# Side-chain preferences at an antibody interface with YwiB

The target is YwiB from Bacilli: MDVKEKKKVAKIKLVTVIRHPDQENETFELWVEGSLFRKQDHTYLTFEEVQENGSVRTTVRMGEEEALILRGGSIKMRLPFILNEKQPGSYDGGYGSLAVTVHTHTLQFEHNEDRGRFIVDYDLLTGDQLVGEYNLEFTYTEEKQ

The starting antibody Fv, with VH and VL each numbered sequentially, is: VH: QVQLQESGPGLVKPSETLSLTCTVSGFSISSGYWHWVRQAPGKGLEWLGVIMQKIGKLYNTPFTSRLTISVDTSKNQFSLKLSSVTAADTAVYYCARTDDRALEHWGQGTLVTVSS VL: EIVLTQSPDFQSVTPKEKVTITCRASQSVSSYLHWYQQKPDQSPKLLIKHASTLVSGIPSRFSGSGSGTDFTLTINSLEAEDAATYYCQQSQLLRFTFGQGTKLEIK

Computed backbone of the complex, before any changes:
Amino acid sequence: MDVKEKKKVAKIKLVTVIRHPDQENETFELWVEGSLFRKQDHTYLTFEEVQENGSVRTTVRMGEEEALILRGGSIKMRLPFILNEKQPGSYDGGYGSLAVTVHTHTLQFEHNEDRGRFIVDYDLLTGDQLVGEYNLEFTYTEEKQ
Amino acid sequence: QVQLQESGPGLVKPSETLSLTCTVSGFSISSGYWHWVRQAPGKGLEWLGVIMQKIGKLYNTPFTSRLTISVDTSKNQFSLKLSSVTAADTAVYYCARTDDRALEHWGQGTLVTVSS
Amino acid sequence: EIVLTQSPDFQSVTPKEKVTITCRASQSVSSYLHWYQQKPDQSPKLLIKHASTLVSGIPSRFSGSGSGTDFTLTINSLEAEDAATYYCQQSQLLRFTFGQGTKLEIK
């Protein structure tokens, strides 16, 4: 790490919407305690989830033009976001690798004092087939220390 | 134990939609990866597609325009719809679940015949 | 797409003999190759997962080996109930594929 930065405890809400043209959208909410920190002009969220197959650690590098979501543990995922561009990514949920293309449509990030909001709207493709259409909304608040 | 059972009409007319349901017991469908596989008479196994809860859907390339896989979590069921069927779609249809990257759990299969 | 080619397509075998079935992948599948047995009018049954891991409840006469592109299923002392069709399947890519099958018959 080139710059030392103190992690702050944060309460995080993640709303995931998966859009389906032939059925109702799937919506998932996650409330979790995690960490917020800055490194080299980037703002990060980290948190852990316990799932059926073990724990998953998520790191989100938030931004307005570029962003990144990494997940590791029982699920491995790398989703790079560049506004209005397609980027190569990967997913391995323990049942096979999937090389994906991440096509980002919306990327919004605001951080004011002790709270923030990060929104990404994107498609995942494999080759020419659409895997899914996603909207993620992170909202977070730093806890008092 | 995990049990899967296919249900639906055994006879479908050409050009109509084949519709099947897989009922899951012994495991929650709300989290997991659920597959359809078929086998034409005298032929090998053909993977049709998967629905991955909280992730998305992936279909075998020849079926992308005709196949829909969906989930009903309240009934612990997932379904298959195959539109515009022909005699070539006559097959035994299996539902299956991935466990540890392999298809460990299979339904008993249901024969669907496409005929006038 | 990953194509799996099995050999042989058909084999007639005598009980107690050793049987070897091969599966070749068109590109590396690492160890994500699985073997299934299917008897007439039955669902496929998982025998071997991850190239070499014997599934609980499967007789020890079955074994698997290989990695990358070349894989082998072995039945060390064939029994009459082993007459079936055998399939390999890869899960290196989430778009799964099966081999064309190997039918074993008892003489």

All structures and outcomes described here are computed predictions rather than measurements, and real binding may differ.

## The heavy-chain loops

The first candidate is VH S31L+L58I. In the starting design, VH S31 grazes target E52, while VH L58 lies at the edge of target L98, T126 and Q129. The modelled interface deteriorates, and the starting design remains the parent sequence. The variant cannot be placed reliably on the target, so no new contacts are available to explain the loss.

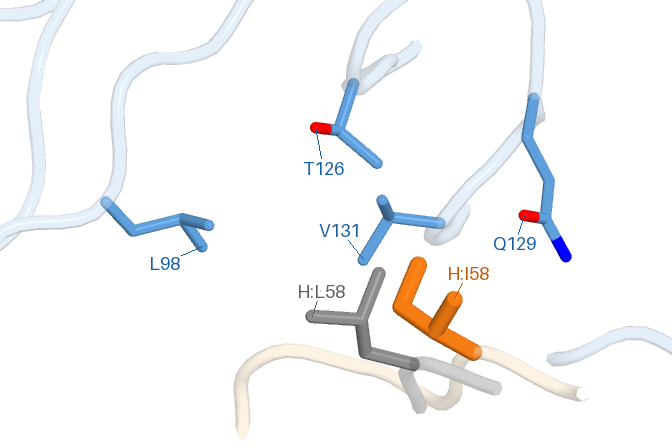
VH L58I beside target L98, T126, Q129 and V131, with the old side chain in gray, the new one in orange and target residues in blue. These views use one predicted model apiece and draw its polar contacts as dashes; the description keeps to bonds found in a majority of the models.

Next comes VH I55M+K57Q + VL R95S. VH I55 rests against target Y91 and has a backbone hydrogen bond to Y134. VH K57 forms a salt bridge with target D22 and pairs its backbone with that of V131, while VL R95 skims target T126 and Q129. The modelled interface deteriorates, and the changes are dropped. No dependable pose emerges, although removing the charge that pairs with D22 is a plausible cost.

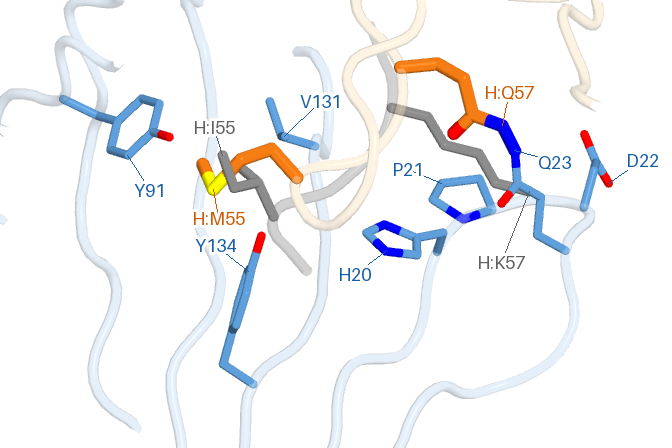
VH I55M+K57Q near target D22, Y91, V131 and Y134.

VH S31R+Y33D alters the serine near target E52 and a tyrosine that hydrogen-bonds to target Y91 and leans on target Y95. The pair is discarded because the modelled interface deteriorates. Its placement is uncertain, but a short, charged aspartate is probably a poor substitute for a ring beside two aromatic residues.

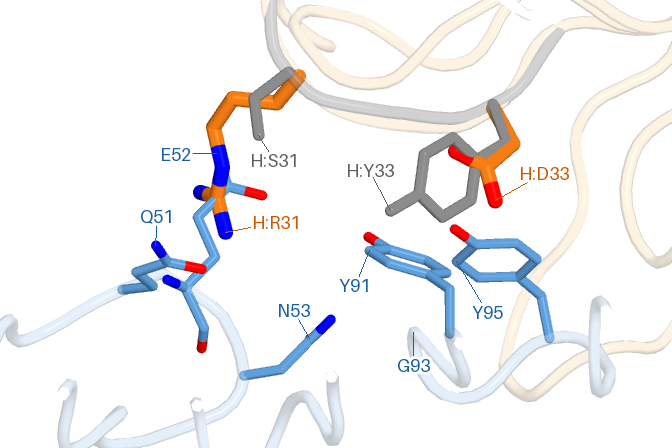
VH S31R+Y33D, superimposed on the parent pose, with target E52, Y91 and Y95.

In VH Y59K+R101L, the outgoing tyrosine has a backbone hydrogen bond to target Q129. The arginine forms a salt bridge with target D92 and lies along target G94 and Y95. Here the modelled interface deteriorates, leaving the parent sequence unchanged. The pose is unresolved; leucine cannot keep the salt bridge, which may account for part of the loss.

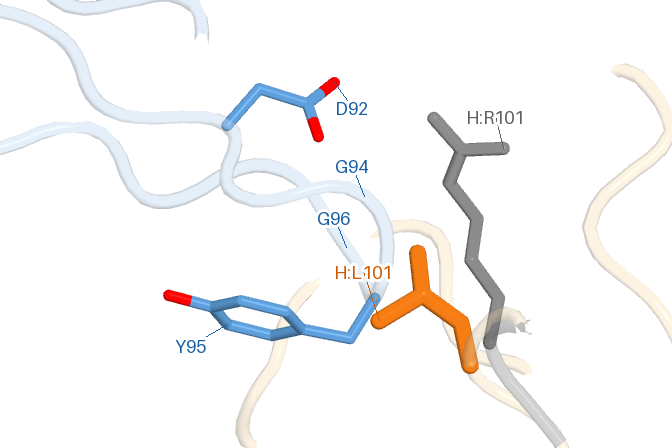
VH R101L, overlaid on the parent pose, with target D92, G94, Y95 and G96.

## CDR-L3 and CDR-H2 around the target's Y95 loop

VH Q53P + VL F96Y replaces two residues with only marginal contacts, the glutamine with target E26 and the phenylalanine with target Y95. The modelled interface improves greatly, and this candidate becomes the parent sequence. VL Y96 now hydrogen-bonds to the backbone of target Y95, whereas VH P53 still only brushes E26. The added hydroxyl offers a likely explanation, since it supplies a polar anchor while preserving the ring. Proline may also stiffen CDR-H2, however, and the two contributions cannot be separated.

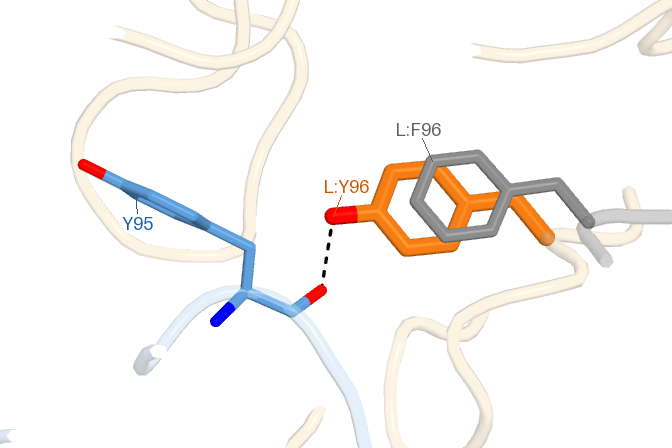
VL F96Y beside target Y95.

The following candidate is VH G56S + VL S91D. The glycine lightly contacts target H20 and V131, and the serine lightly contacts target Y95 and G96. The modelled interface deteriorates sharply, and neither change is kept. With no trustworthy pose, the cause is uncertain, though a carboxylate could be costly to bury against this uncharged stretch of the target loop.

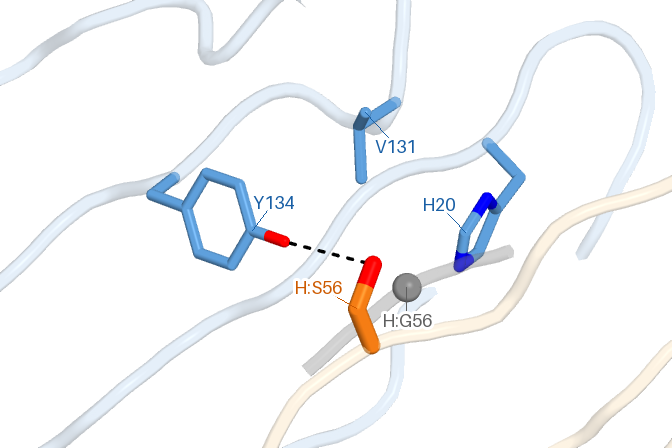
VH G56S with target H20, V131 and Y134.

VH Y59S+R97N changes a tyrosine that now both lies against target Q129 and bonds to it through the backbone, along with an arginine that has no persistent target contact. A large deterioration of the modelled interface follows, so the parent sequence stands. The complex is not reliably predicted. Serine may give up the packing against Q129, and any effect of losing the arginine is presumably indirect, perhaps through the shape of CDR-H3.

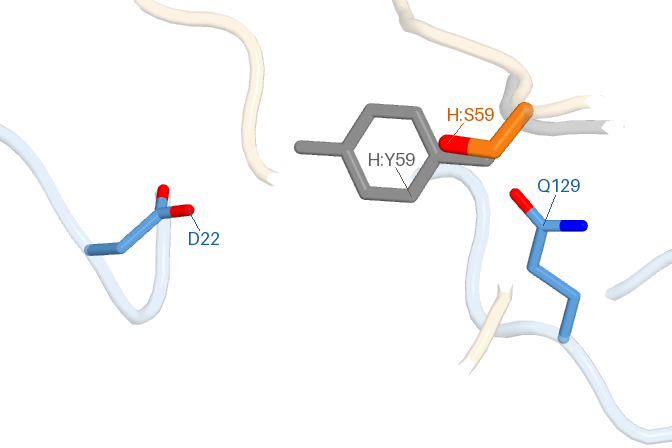
VH Y59S, superimposed on the parent pose, with target D22 and Q129.

VL L93S+R95F lies wholly within CDR-L3, where the leucine skims target G96 and S97 and the arginine just reaches target T126 and Q129. The modelled interface improves, and both changes pass into the parent sequence. VL S93 retains the same faint contacts, while VL F95 settles against target L98 and T126. An aromatic ring probably suits the leucine side chain and threonine methyl group better than a charged arginine does, although that change is not tested alone.

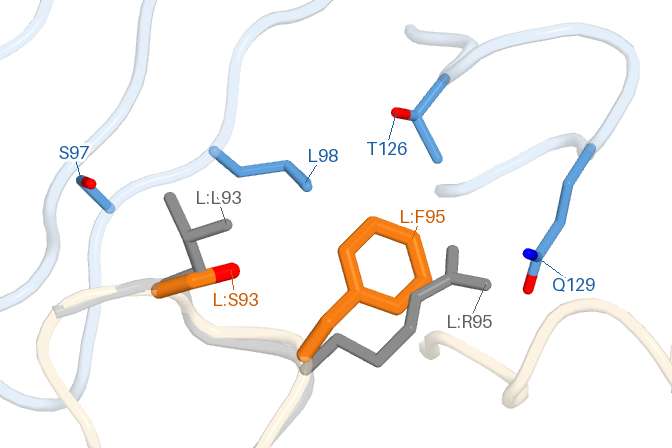
VL L93S+R95F near target S97, L98, T126 and Q129.

VH G56R + VL Y96L replaces the glycine at the margin of target V131 and Y134, and the tyrosine bonded to the backbone of target Y95. The modelled interface deteriorates severely, and the candidate is set aside. No convincing arrangement of the complex is found. Leucine lacks the hydroxyl for that bond, and arginine would bring a charge to a largely nonpolar patch, so either could be responsible.

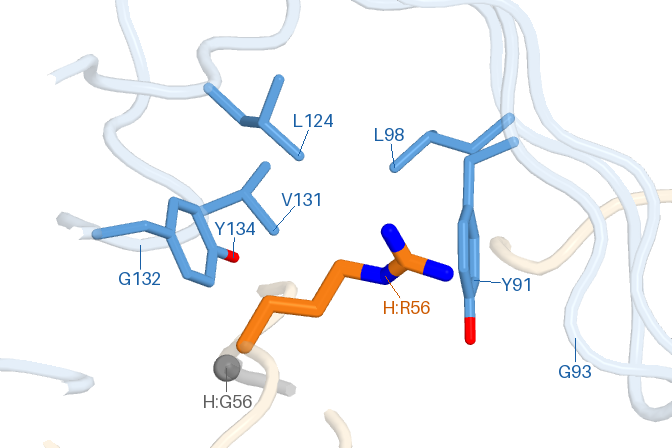
VH G56R, overlaid on the parent pose, among target Y91, L98, V131 and Y134.

Three changes are combined in VH S31E+G56L+T98I. At this stage VH S31 has no lasting target contact, VH G56 grazes target V131 and Y134, and VH T98 rests on target Y95. The modelled interface improves, and all three are carried forward. VH L56 fits against target Y91 and V131, VH I98 keeps the contact with target Y95, and VH E31 remains unengaged. Elsewhere, VL Y96 gains packing against target Y95, while VH Y33 loses its hydrogen bond to target Y91. Extra nonpolar contact plausibly outweighs the lost bond, with leucine filling space that glycine leaves open, but the gain belongs to the three changes together.

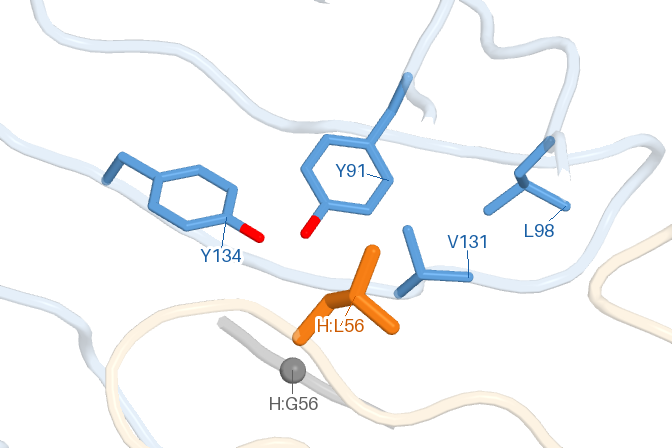
VH G56L among target Y91, L98, V131 and Y134.

## The CDR-H2 contact surface and neighbouring loops

VH I55L+L56I exchanges two adjacent isomers. Both parent residues lie against target Y91; VH I55 also has its backbone bond to target Y134, and VH L56 contacts target V131. With the exchange, the modelled interface deteriorates, and the parent sequence is retained. VH L55 keeps the backbone bond but loses the packing on Y91, and VH I56 only skims target L98, V131 and Y134. Since size and hydrophobicity are essentially conserved, the position of the side-chain branch appears to matter.

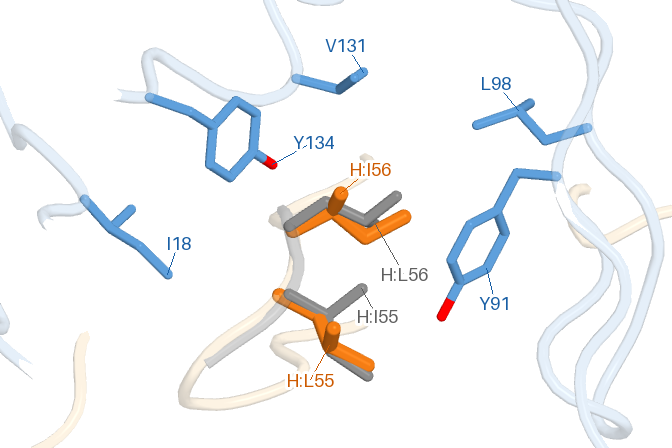
VH I55L+L56I with target I18, Y91, L98, V131 and Y134.

VH K54Y + VL S93Y introduces two tyrosines. The lysine lies across target F28 and has a backbone hydrogen bond to E26, while the serine sits at the fringe of target G96 and S97. The modelled interface deteriorates markedly, and both are rejected. VH Y54 rests against target E26 without the hydrogen bond or the F28 contact, and VL Y93 presses on target S97. The new packing apparently fails to compensate, perhaps because rigid rings fit poorly where a flexible chain and a small residue are accommodated.

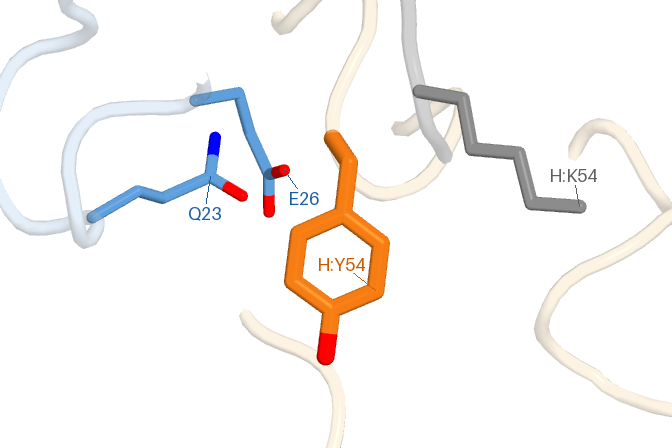
VH K54Y near target Q23 and E26, with the parent binder superimposed on the new pose.

VH K54G+L56G removes the side chain that meets target F28 and the one that meets target Y91 and V131. The modelled interface deteriorates, so both side chains stay. VH G54 preserves the backbone bond to target E26 but no longer reaches F28, and VH G56 has only a faint contact with V131. The result is consistent with side-chain packing adding something beyond the backbone bonds, though two glycines may also loosen the loop.

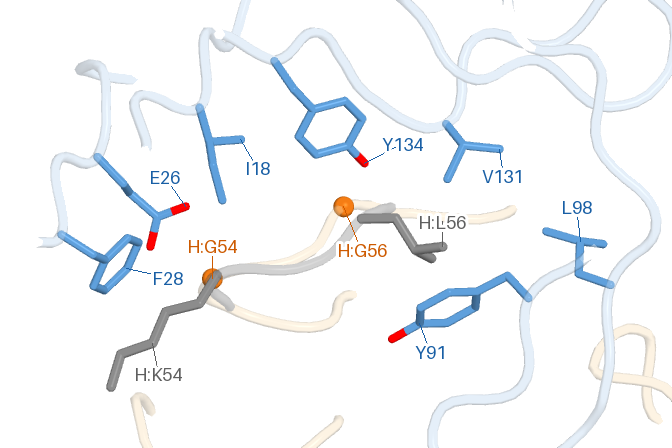
VH K54G+L56G with target E26, F28, Y91 and V131.

In the light chain, VL S93A+L94Y+Y96N alters much of CDR-L3. VL S93 brushes target G96 and S97, VL L94 contacts target G96 and L98 and pairs with the S97 backbone, and VL Y96 both bonds to and lies against target Y95. The modelled interface deteriorates greatly, and none of the changes is adopted. VL Y94 keeps the backbone pairing, adds a backbone hydrogen bond to target Y95 and covers target Y95, S97 and L98, but VL A93 and N96 make little contact. VH M52 gains packing with target Y95, while VH K54 and VH V71 lose backbone bonds to target E26 and Q23, respectively. Losing the VL Y96 anchor and disturbing the heavy chain may together outweigh the local gains.

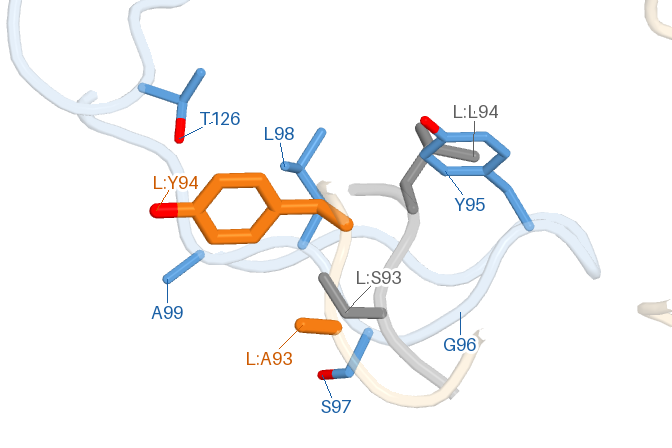
VL S93A+L94Y beside target Y95, G96, S97 and L98.

VH Y59N+D100F replaces the tyrosine whose backbone bonds to target Q129 and an aspartate at the edge of target Y95. The parent sequence is kept, as the modelled interface deteriorates steeply. VH N59 retains the bond and VH F100 remains peripheral, although VH V71 loses its backbone bond to target Q23. These modest differences do not explain so large an effect.

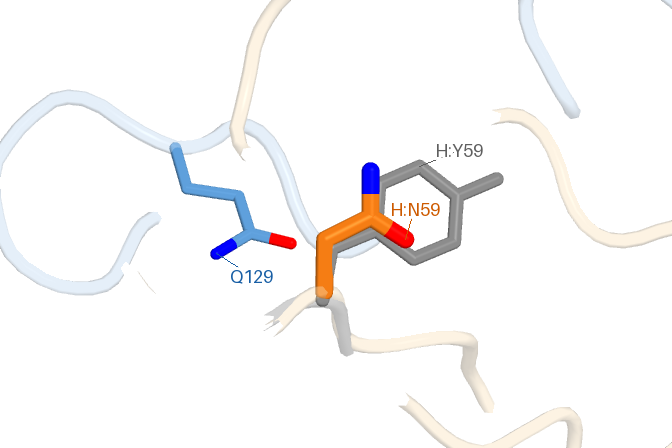
VH Y59N beside target Q129.

In VH Y33K+I51W, the original tyrosine leans on target Y95 and the isoleucine just reaches target Q23. The modelled interface deteriorates strongly, and the pair is dropped. VH K33 still contacts target Y95, as VH M52 now does, and VH W51 lies against Q23. VH K54 shifts its backbone bond from target E26 to Q23 and its packing from F28 to E26, while VH I55 loses its bond to target Y134. The bulky tryptophan may displace CDR-H2, although loss of the ring at VH position 33 could also contribute.

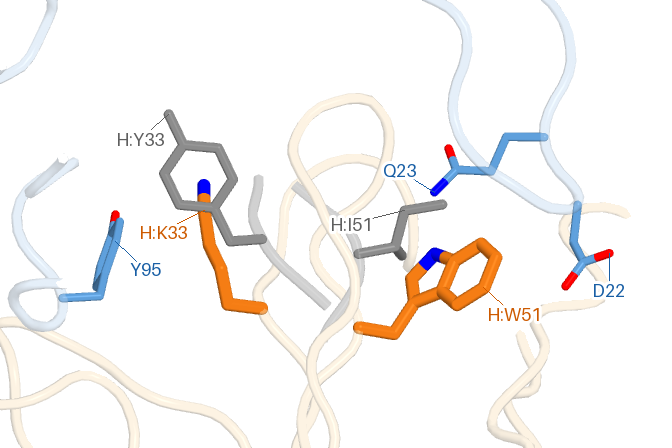
VH Y33K+I51W with target D22, Q23 and Y95.

## The interface as a whole

The best design carries VH S31E+Q53P+G56L+T98I and VL L93S+R95F+F96Y. Its modelled interface improves greatly on the starting one and is predicted with confidence.

Its sequence is: VH: QVQLQESGPGLVKPSETLSLTCTVSGFSISEGYWHWVRQAPGKGLEWLGVIMPKILKLYNTPFTSRLTISVDTSKNQFSLKLSSVTAADTAVYYCARIDDRALEHWGQGTLVTVSS VL: EIVLTQSPDFQSVTPKEKVTITCRASQSVSSYLHWYQQKPDQSPKLLIKHASTLVSGIPSRFSGSGSGTDFTLTINSLEAEDAATYYCQQSQSLFYTFGQGTKLEIK

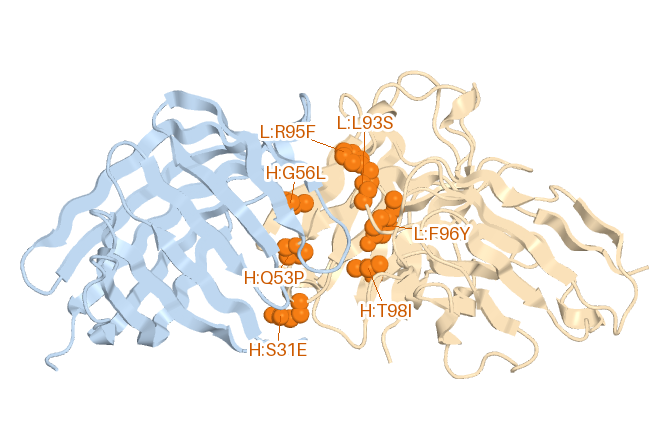
The whole final complex, with the target in pale blue, the binder in pale orange and side chains that differ from the start as orange spheres.

The predictions favor a binder that surrounds target Y95 with aromatic and aliphatic side chains, here VH Y33, VH I98 and VL Y96, the last also bonding to the loop backbone. The adjoining surface of target Y91, L98, T126 and V131 suits nonpolar residues: VH M52, I55, L56 and L58, and VL L94 and F95. Positive charges at VH K57 and R101 complement target D22 and D92, and the long chain of VH K54 reaches target F28. Backbone hydrogen bonds from CDR-H2, and from VL Q92 and L94 to target S97, appear to hold these side chains in register.

Candidates fare worse in the predictions when they remove those lysines or that arginine, replace the tyrosines at VH 33, VH 59 or VL 96, swap the branching at VH 55 and 56, or put a polar residue at VH 56. Large rings at VH 51, 54 and 100 or VL 93 and 94 also accompany losses. Because every candidate combines changes, these preferences are inferences, but together they favor adding well-fitted contacts at lightly engaged positions while preserving the backbone bonds.